# Reshaping a minibinder for a helix-turn-helix protein

Our target is a helix-turn-helix domain-containing protein from Chitinophagaceae.

Target sequence: MVAADNIVVDFKEAFYGFMHAAVDDARLGPLHISLYAAILHFYSAQEEQGPLSVFGKHLMQYAKISSNNTYHRVIQELHRYGYIHYLPSYNPVLGSLVYLLKIQHT

Starting binder: SEEDEEDDALLEDLEAALESEDALDLFDSEGFRRRVERKGSVIAAIALQFILIAKRLDPEERRVLARFLRRLRERRRAQ

Predicted starting complex, target first:
Amino acid sequence: MVAADNIVVDFKEAFYGFMHAAVDDARLGPLHISLYAAILHFYSAQEEQGPLSVFGKHLMQYAKISSNNTYHRVIQELHRYGYIHYLPSYNPVLGSLVYLLKIQHT
Amino acid sequence: SEEDEEDDALLEDLEAALESEDALDLFDSEGFRRRVERKGSVIAAIALQFILIAKRLDPEERRVLARFLRRLRERRRAQ
């Protein structure tokens, strides 16, 4: 479990963090940007605070990622680079959990 | 390529709409949405997601997003 003080609960903080950090992050390509934007979209639409609960196929559909292998690579890279904390779905009835993180990019 | 030019034009149109208080209706225009949905590219996906996000942003936040999109276009041209 990620420490609570690293988790972003405010949509505006997550939005500004990504806009600031991602623009010059050479590790991120169009697929990373598309996937994070999809995550932000779903995050902004949920009614309650907390991690995003979403099925991977829905994220893939919105981000226009057609390959499961590509999806898993890109979301794991977002996780590794510190943009999200990703908990893949364990239960087929429940979606994966995605926490938005404070981006430490110095 | 023709797809790259269309993708750049899409990002540029979104950037301009975000910078104009009166142009946000472009986001919901039938022609613009159909153009975006038809493409199926990753750039079109980025545009669609940011259109949806932009509806929840105030004018200053929209300017921040517009600046990000401009830099994204610049990176693509420099590749």

Every structure and every change in binding here is computed by a model, not measured.

## Along helix 4

We begin with four binder mutations: Ser41Trp, Val42Tyr, Phe50Tyr and Ile53Leu. Ser41, in a loop, grazes target Lys64. On helix 4, Val42 touches target Pro30 and Leu31, Phe50 meets target Met19, Ile33 and Ala37, and Ile53 meets target Ala37 and Leu40. Predicted affinity decreases sharply, and no reliable pose emerges. The larger aromatics may crowd the interface, though we cannot separate their effects. The starting binder remains our baseline.

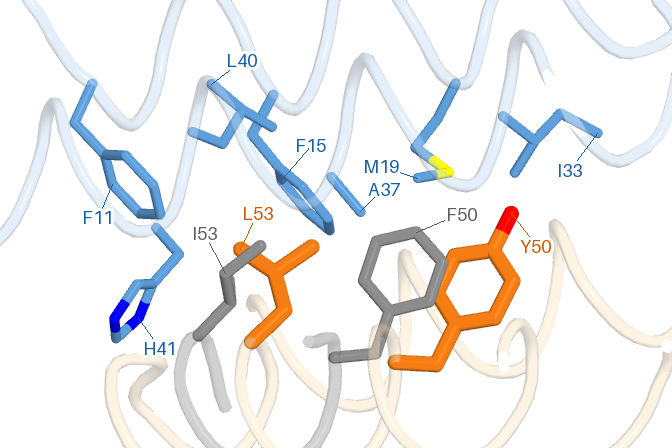
Ile53Leu and Phe50Tyr near target Met19, Ala37 and Leu40, with old side chains gray, new ones orange and target residues blue. In every panel, a dashed line is a polar contact in that particular model; a bond that most other predictions lack is treated as absent in the text.

Next come Leu48Met and Gln49Leu. Leu48 has no lasting target contact, while Gln49 lies against target Ala37, Ala38 and Tyr62, hydrogen bonding to that tyrosine's backbone. Predicted affinity increases, and both mutations enter the baseline. Leu49 gives up the hydrogen bond but keeps those neighbors and adds target His41, and binder Arg56 gains a hydrogen bond to target Ser44. This patch of methyl groups and rings probably prefers a nonpolar partner, although Met48 could contribute.

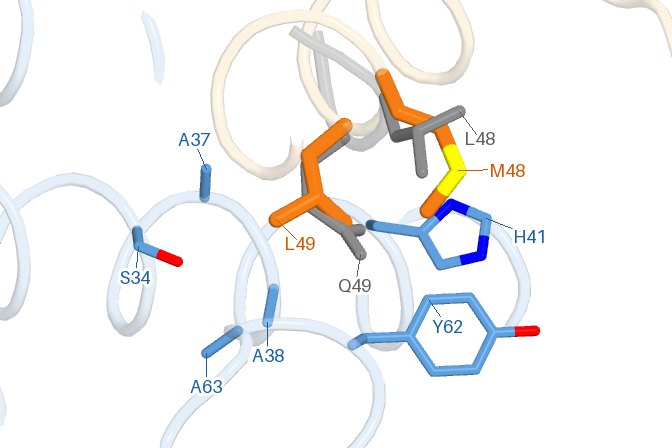
Gln49Leu and Leu48Met, with target Ala37, Ala38, His41 and Tyr62.

Now consider Glu21Gly, Val42Ala, Leu49Ile and Leu52Met. Glu21 sits in a loop off the interface, Val42 and Leu49 occupy the patches we just met, and Leu52 touches target His41. Predicted affinity holds level, so the baseline stays. Ala42 keeps its partners, Ile49 loses target His41, and Met52 adds target Tyr62, so gains and losses may cancel.

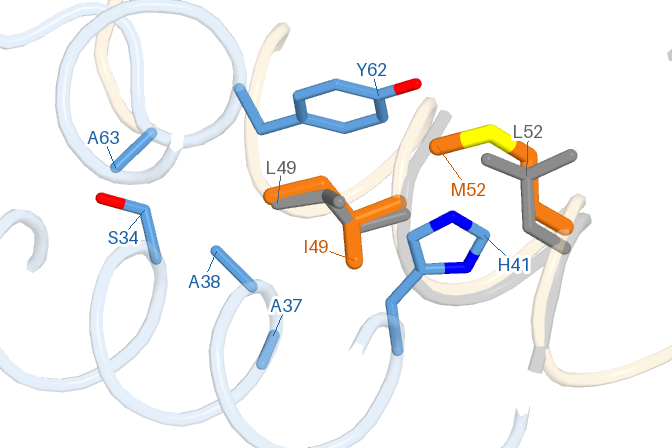
Leu49Ile and Leu52Met beside target His41 and Tyr62.

## Helix 5 and its neighbor

Our next candidate combines Val42Ile, by target Pro30, with Glu61Asp, Phe68Trp and Arg71Gln on helix 5. Glu61 and Arg71 form salt bridges with target Lys12 and Asp24, and Phe68 covers target Met19, Ala22, Val23 and Ile33. The result is a large decrease in predicted affinity, without a dependable pose. Shortening one charged side chain and neutralizing another could weaken both bridges, and tryptophan may not fit.

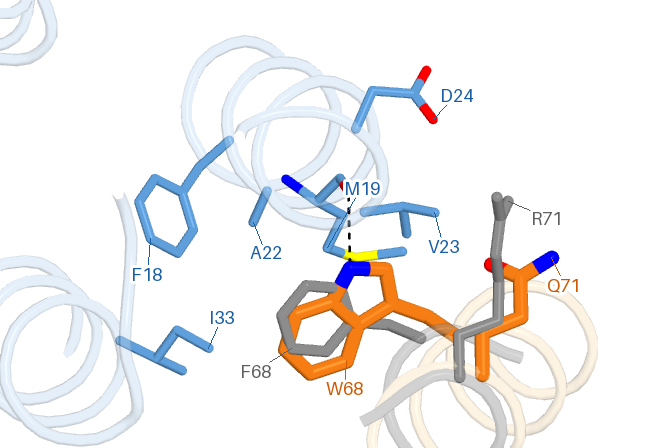
Phe68Trp and Arg71Gln near target Met19, Val23 and Asp24.

What about Ala45Leu, Phe50Leu, Leu52Ser and Arg75Phe? Binder Ala45 rests on target Lys64, Phe50 on the target's Met19 patch and Leu52 on target His41, while Arg75 hydrogen bonds to the backbone of target Leu28. Predicted affinity falls steeply. The binder shifts: Leu45 takes the patch that held Leu49, Leu50 meets target Phe15, Ser52 is almost detached, and Phe75 reaches target Pro30. Perhaps leucine is too large for the original site of position 45.

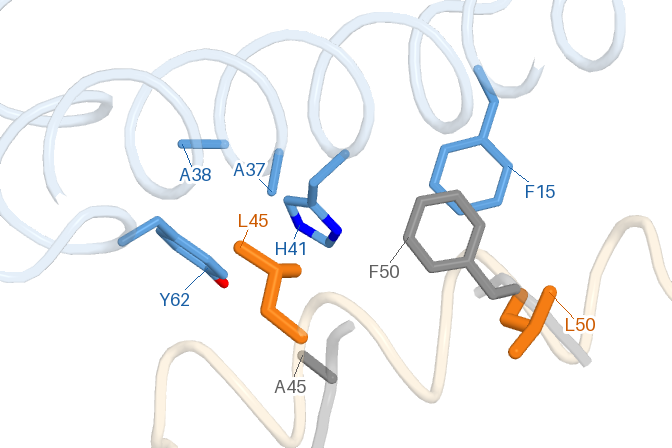
Ala45Leu and Phe50Leu near target Phe15, His41 and Tyr62, with the old binder overlaid on the new pose.

Ala45Leu then appears with Glu61Val, changing the residues that touch target Lys64 and target Lys12 and Tyr16, respectively. Predicted affinity decreases greatly, and the binder cannot be placed with confidence. Valine cannot form a salt bridge, which may compound crowding at position 45.

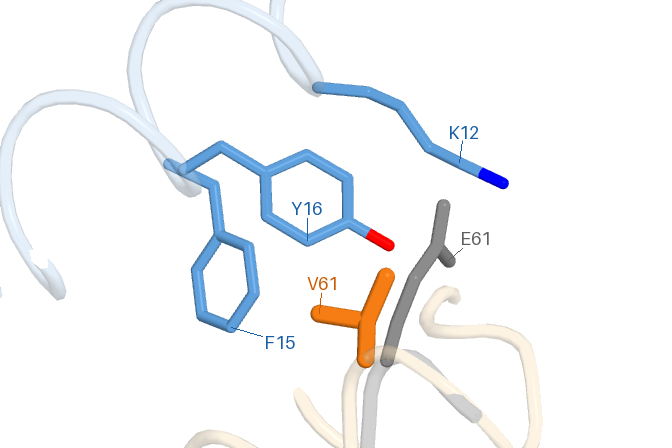
Glu61Val overlaid on the earlier pose, near target Lys12 and Tyr16.

Take Ile53Leu with Arg75Glu. In this baseline Ile53 contacts target Phe15, Ala37, Leu40 and His41, and Arg75 bonds to the backbone of target Leu28. We see a steep decrease in predicted affinity, with the pose unresolved. Leucine branches differently from isoleucine, and glutamate cannot replace arginine as a hydrogen bond donor; either could matter.

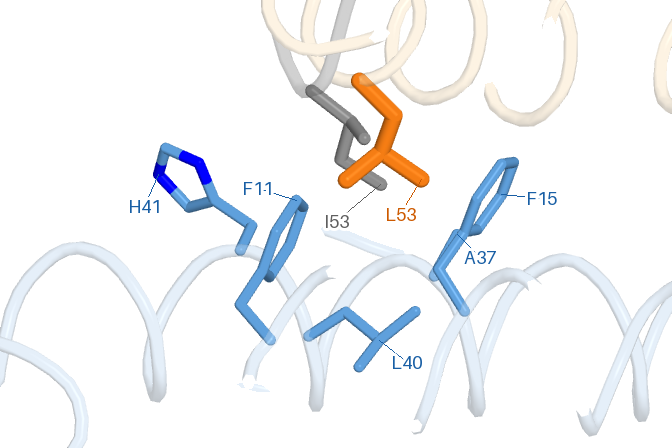
Ile53Leu among target Phe15, Ala37, Leu40 and His41.

We turn to Leu14Ala and Leu65Ala. Leu14, on helix 1, makes no regular target contact, whereas Leu65, on helix 5, touches target Phe15 and Met19. Predicted affinity increases, and this becomes the baseline. Ala65 retains only target Phe15, but binder Val42, Ile43 and Phe50 gain contacts with target Lys64, Pro30 and Phe15, respectively. A smaller side chain may let the helices settle against the target, though neither mutation is tested alone.

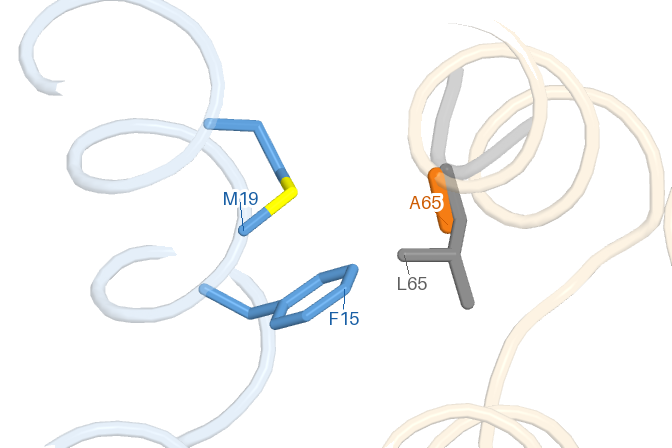
Leu65Ala beside target Phe15 and Met19.

## The start and middle of helix 4

Here Val42Ala comes with Pro59Ala. Val42 now touches target Pro30, Leu31 and Lys64, and Pro59, on helix 5, has no stable target partner. Predicted affinity is essentially unchanged, and we keep the baseline. Ala42 loses the lysine but holds the other two, suggesting that a methyl group is enough here.

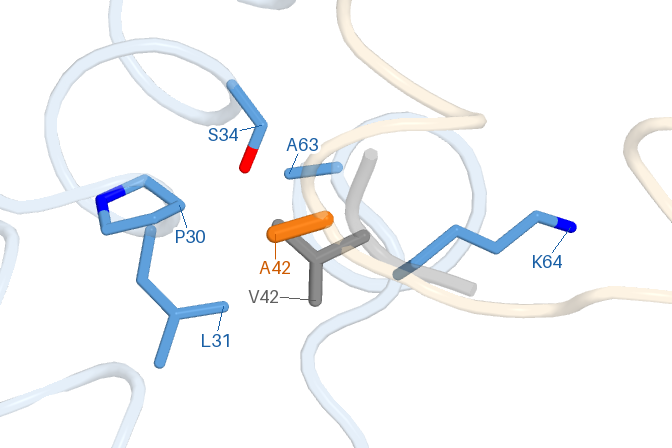
Val42Ala with target Pro30, Leu31 and Lys64.

Another candidate makes the same Val42Ala mutation, on the same patch, alongside Asp4Glu in a loop outside the interface. Again predicted affinity stays about level, and neither is kept. Ala42 still meets target Pro30 and Leu31, so valine's extra carbons appear dispensable.

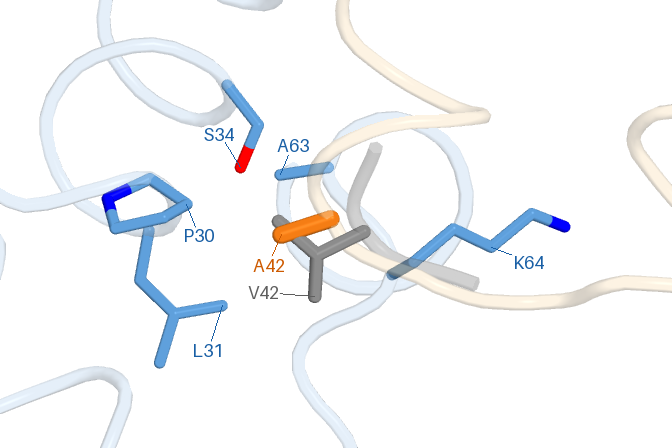
Val42Ala near target Pro30, Leu31 and Ser34.

Now we have Phe50Arg and Val64Met. Phe50 lies against target Phe15, Met19 and Ala37, and binder Val64, on helix 5, against target Tyr16 and Met19. Predicted affinity drops sharply, leaving no trustworthy pose. Burying a charge among nonpolar side chains is a likely cost, although the longer methionine could also interfere.

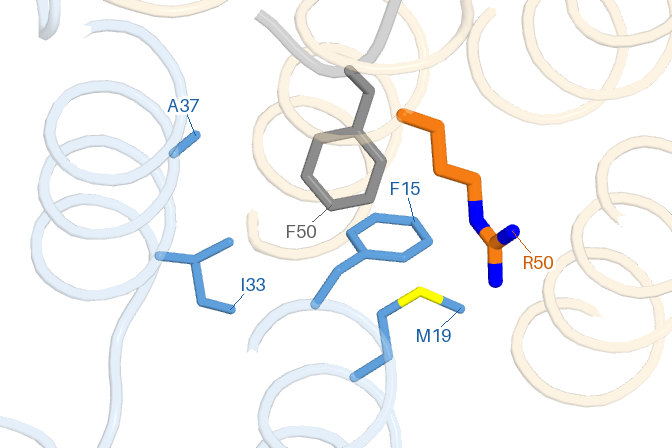
Phe50Arg among target Phe15, Met19, Ile33 and Ala37.

Gly40Gln and Ala45Val change a loop glycine that brushes target Lys64 and an alanine seated on target Ala63 and Lys64. Predicted affinity decreases. Both positions keep their contacts, so these do not explain the loss. Possibly the loop needs glycine's flexibility, or branched valine suits the helix less well.

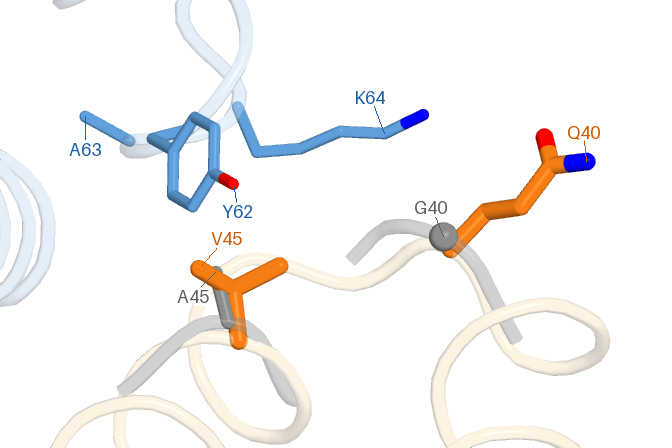
Ala45Val and Gly40Gln near target Ala63 and Lys64.

At those same two sites, we try Gly40Ile and Ala45Tyr. This time the decrease in predicted affinity is large. Ile40 makes no persistent contact, Tyr45 keeps only target Lys64, and binder Leu49 loses target His41. A bulky ring at position 45 may disturb packing farther along the helix.

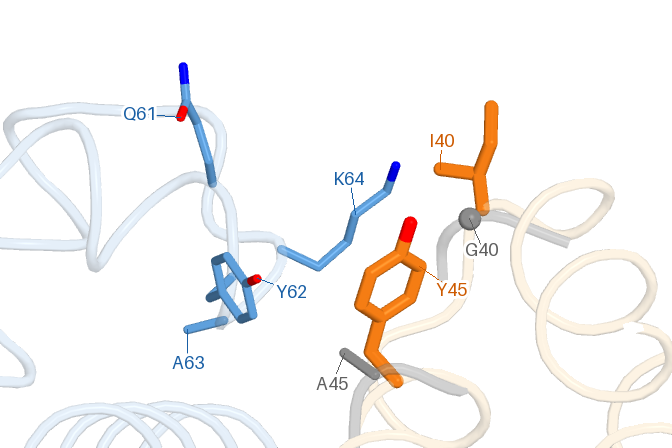
Ala45Tyr and Gly40Ile near target Tyr62, Ala63 and Lys64.

## Across both contact helices

Next are Ser41Val and Ala65Leu. Ser41 lightly touches target Lys64, and Ala65 rests on target Phe15. Predicted affinity decreases markedly, with no convincing pose. Restoring leucine may undo the closer fit, but earlier baselines docked with Leu65, so the loop mutation is also suspect.

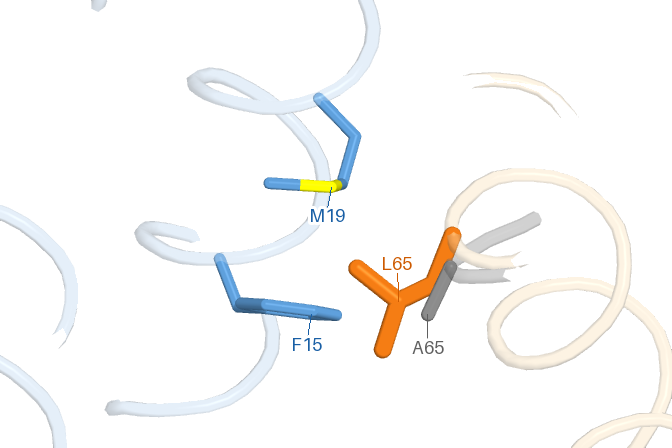
Ala65Leu overlaid on the earlier pose, beside target Phe15 and Met19.

Consider Glu15Gln, Val42Ala, Phe50Leu and Arg75Lys together. Glu15, on helix 1, is off the interface. Val42 touches target Pro30, Leu31 and Lys64, Phe50 touches target Phe15, Met19 and Ala37, and Arg75 now hydrogen bonds to the backbone of target Val23. Predicted affinity increases, and all four join the baseline.

Ala42 keeps target Pro30 and Leu31, and Leu50 keeps only target Met19. Lys75 preserves the hydrogen bond and also leans on that valine, while binder Arg71 gains a bond to the backbone of target Met19. Since Val42Ala appeared in neutral candidates before, the gain plausibly involves repacking around positions 50 and 75, but nothing isolates it.

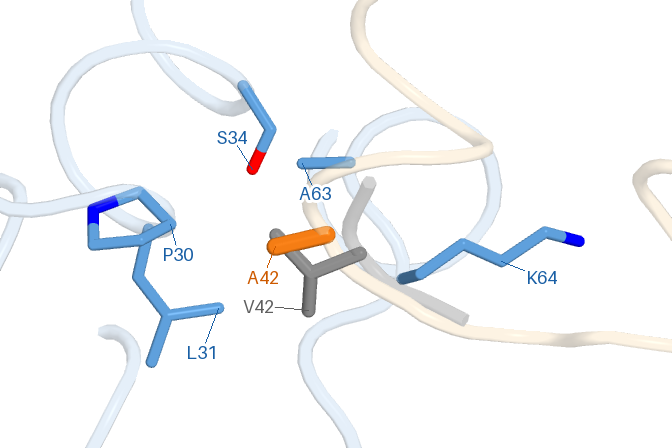
Val42Ala alongside target Pro30, Leu31 and Lys64.

From there we try Ala45Met, Glu61Gln, Val64Leu and Leu72Thr. Binder Ala45 meets target Ala63 and Lys64, Glu61 pairs with target Lys12, Val64 contacts target Phe15, Tyr16 and Met19, and Leu72 skims target Val23 and Ile33. Predicted affinity falls far below the baseline, and the pose is uncertain. Added bulk and the loss of glutamate's charge are both plausible causes.

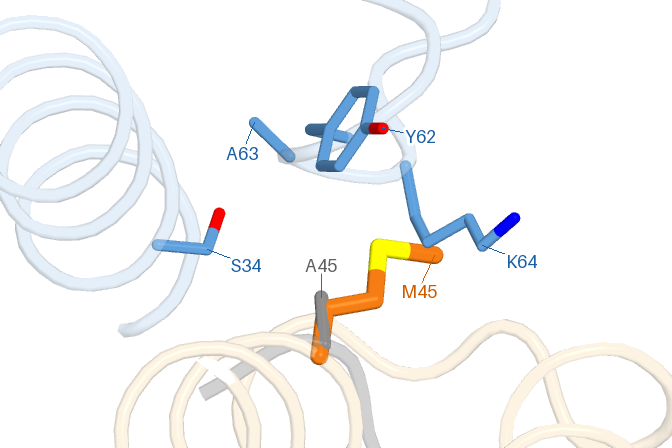
Ala45Met overlaid on the earlier pose, near target Ala63 and Lys64.

What happens with Ile46Met and Arg56Ser? On helix 4, Ile46 sits against target Ile33 and Ser34, and Arg56 against the target's Ser44 and Ala45. There is a large decrease in predicted affinity, and no reliable placement. Serine probably lacks arginine's reach, and flexible methionine may fill isoleucine's space poorly.

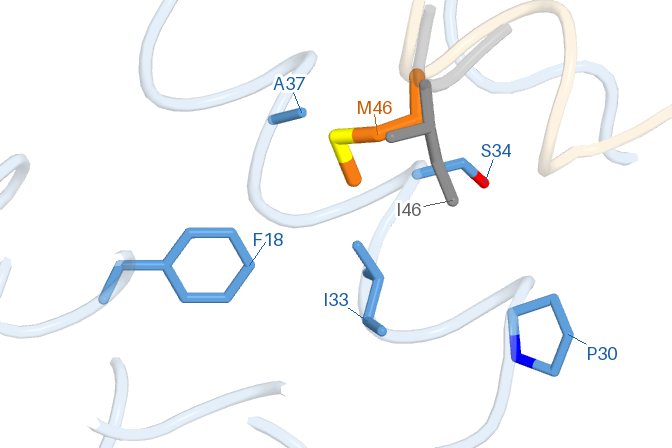
Ile46Met overlaid on the earlier pose, near target Ile33 and Ser34.

Leu49Glu and Ile53Thr come next. Leu49 covers target Ala37, Ala38, His41 and Tyr62, and Ile53 now meets target Phe11, Leu40 and His41. Predicted affinity decreases steeply. Glu49 retains only target Ala37 and His41, Thr53 touches target Phe11 and Phe15, and binder Leu52 and Arg56 lose their packing. Polar groups seem a poor substitute on this largely nonpolar surface.

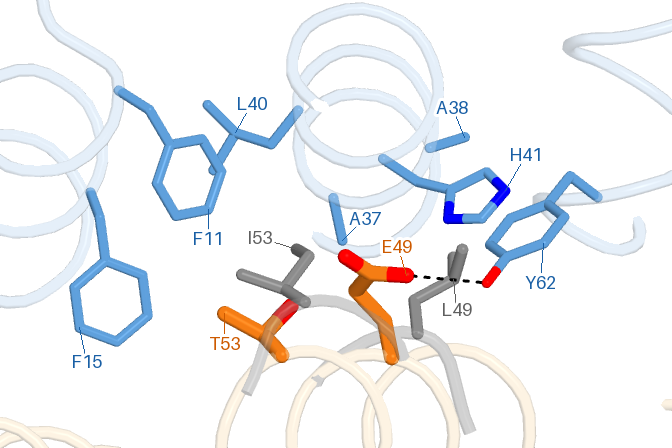
Leu49Glu and Ile53Thr with target Phe11, Phe15, Ala37 and His41.

Now take Ala42Thr and Ala65Ser. Ala42 touches target Pro30 and Leu31, and Ala65 touches target Phe15. Predicted affinity decreases sharply. The binder slides, bringing Thr42 onto target Ile33 and pulling binder Ala45 off target Ala63 and Lys64, while Ser65 only grazes target Phe15 and Tyr16. Even small hydroxyl groups may be costly against these hydrophobic neighbors.

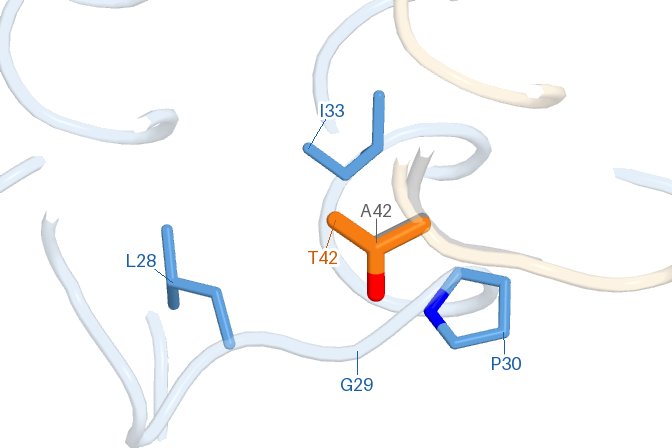
Ala42Thr near target Pro30 and Ile33, with the old binder overlaid on the new pose.

## The whole interface

Our best design carries Leu14Ala, Glu15Gln, Val42Ala, Leu48Met, Gln49Leu, Phe50Leu, Leu65Ala and Arg75Lys. Its predicted affinity is far above the starting binder's, and its interface is modelled with confidence.

Final binder: SEEDEEDDALLEDAQAALESEDALDLFDSEGFRRRVERKGSAIAAIAMLLILIAKRLDPEERRVAARFLRRLREKRRAQ

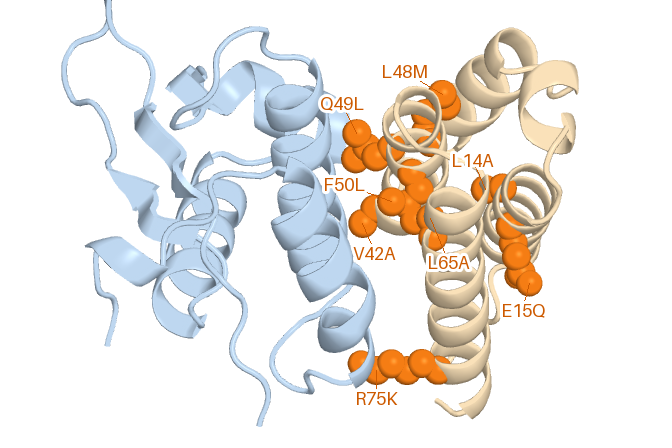
The final complex, with the target pale blue, the binder pale orange and side chains that differ from the start as orange spheres.

So what does this target want? The predictions favor a nonpolar face on helix 4: Ile46 against target Ile33, Leu49 by target Ala37, Ala38, His41 and Tyr62, Leu50 on target Met19, and Leu52 and Ile53 around target His41. On helix 5, Val64 and Phe68 extend that face over target Phe15, Met19 and Val23. Small side chains are favored too: alanine at binder positions 45 and 65, and alanine or valine at 42.

Around the edge, the favored design pairs binder Glu37, Glu61 and Arg71 with target Lys64, Lys12 and Asp24, and keeps long basic side chains at 56 and 75. Because the mutations come in groups, each single preference remains an inference. Taken together, the predictions argue against adding bulk at 45, putting larger residues in the loop at 40 and 41, removing the edge salt bridges, and placing charges or hydroxyl groups in the nonpolar face.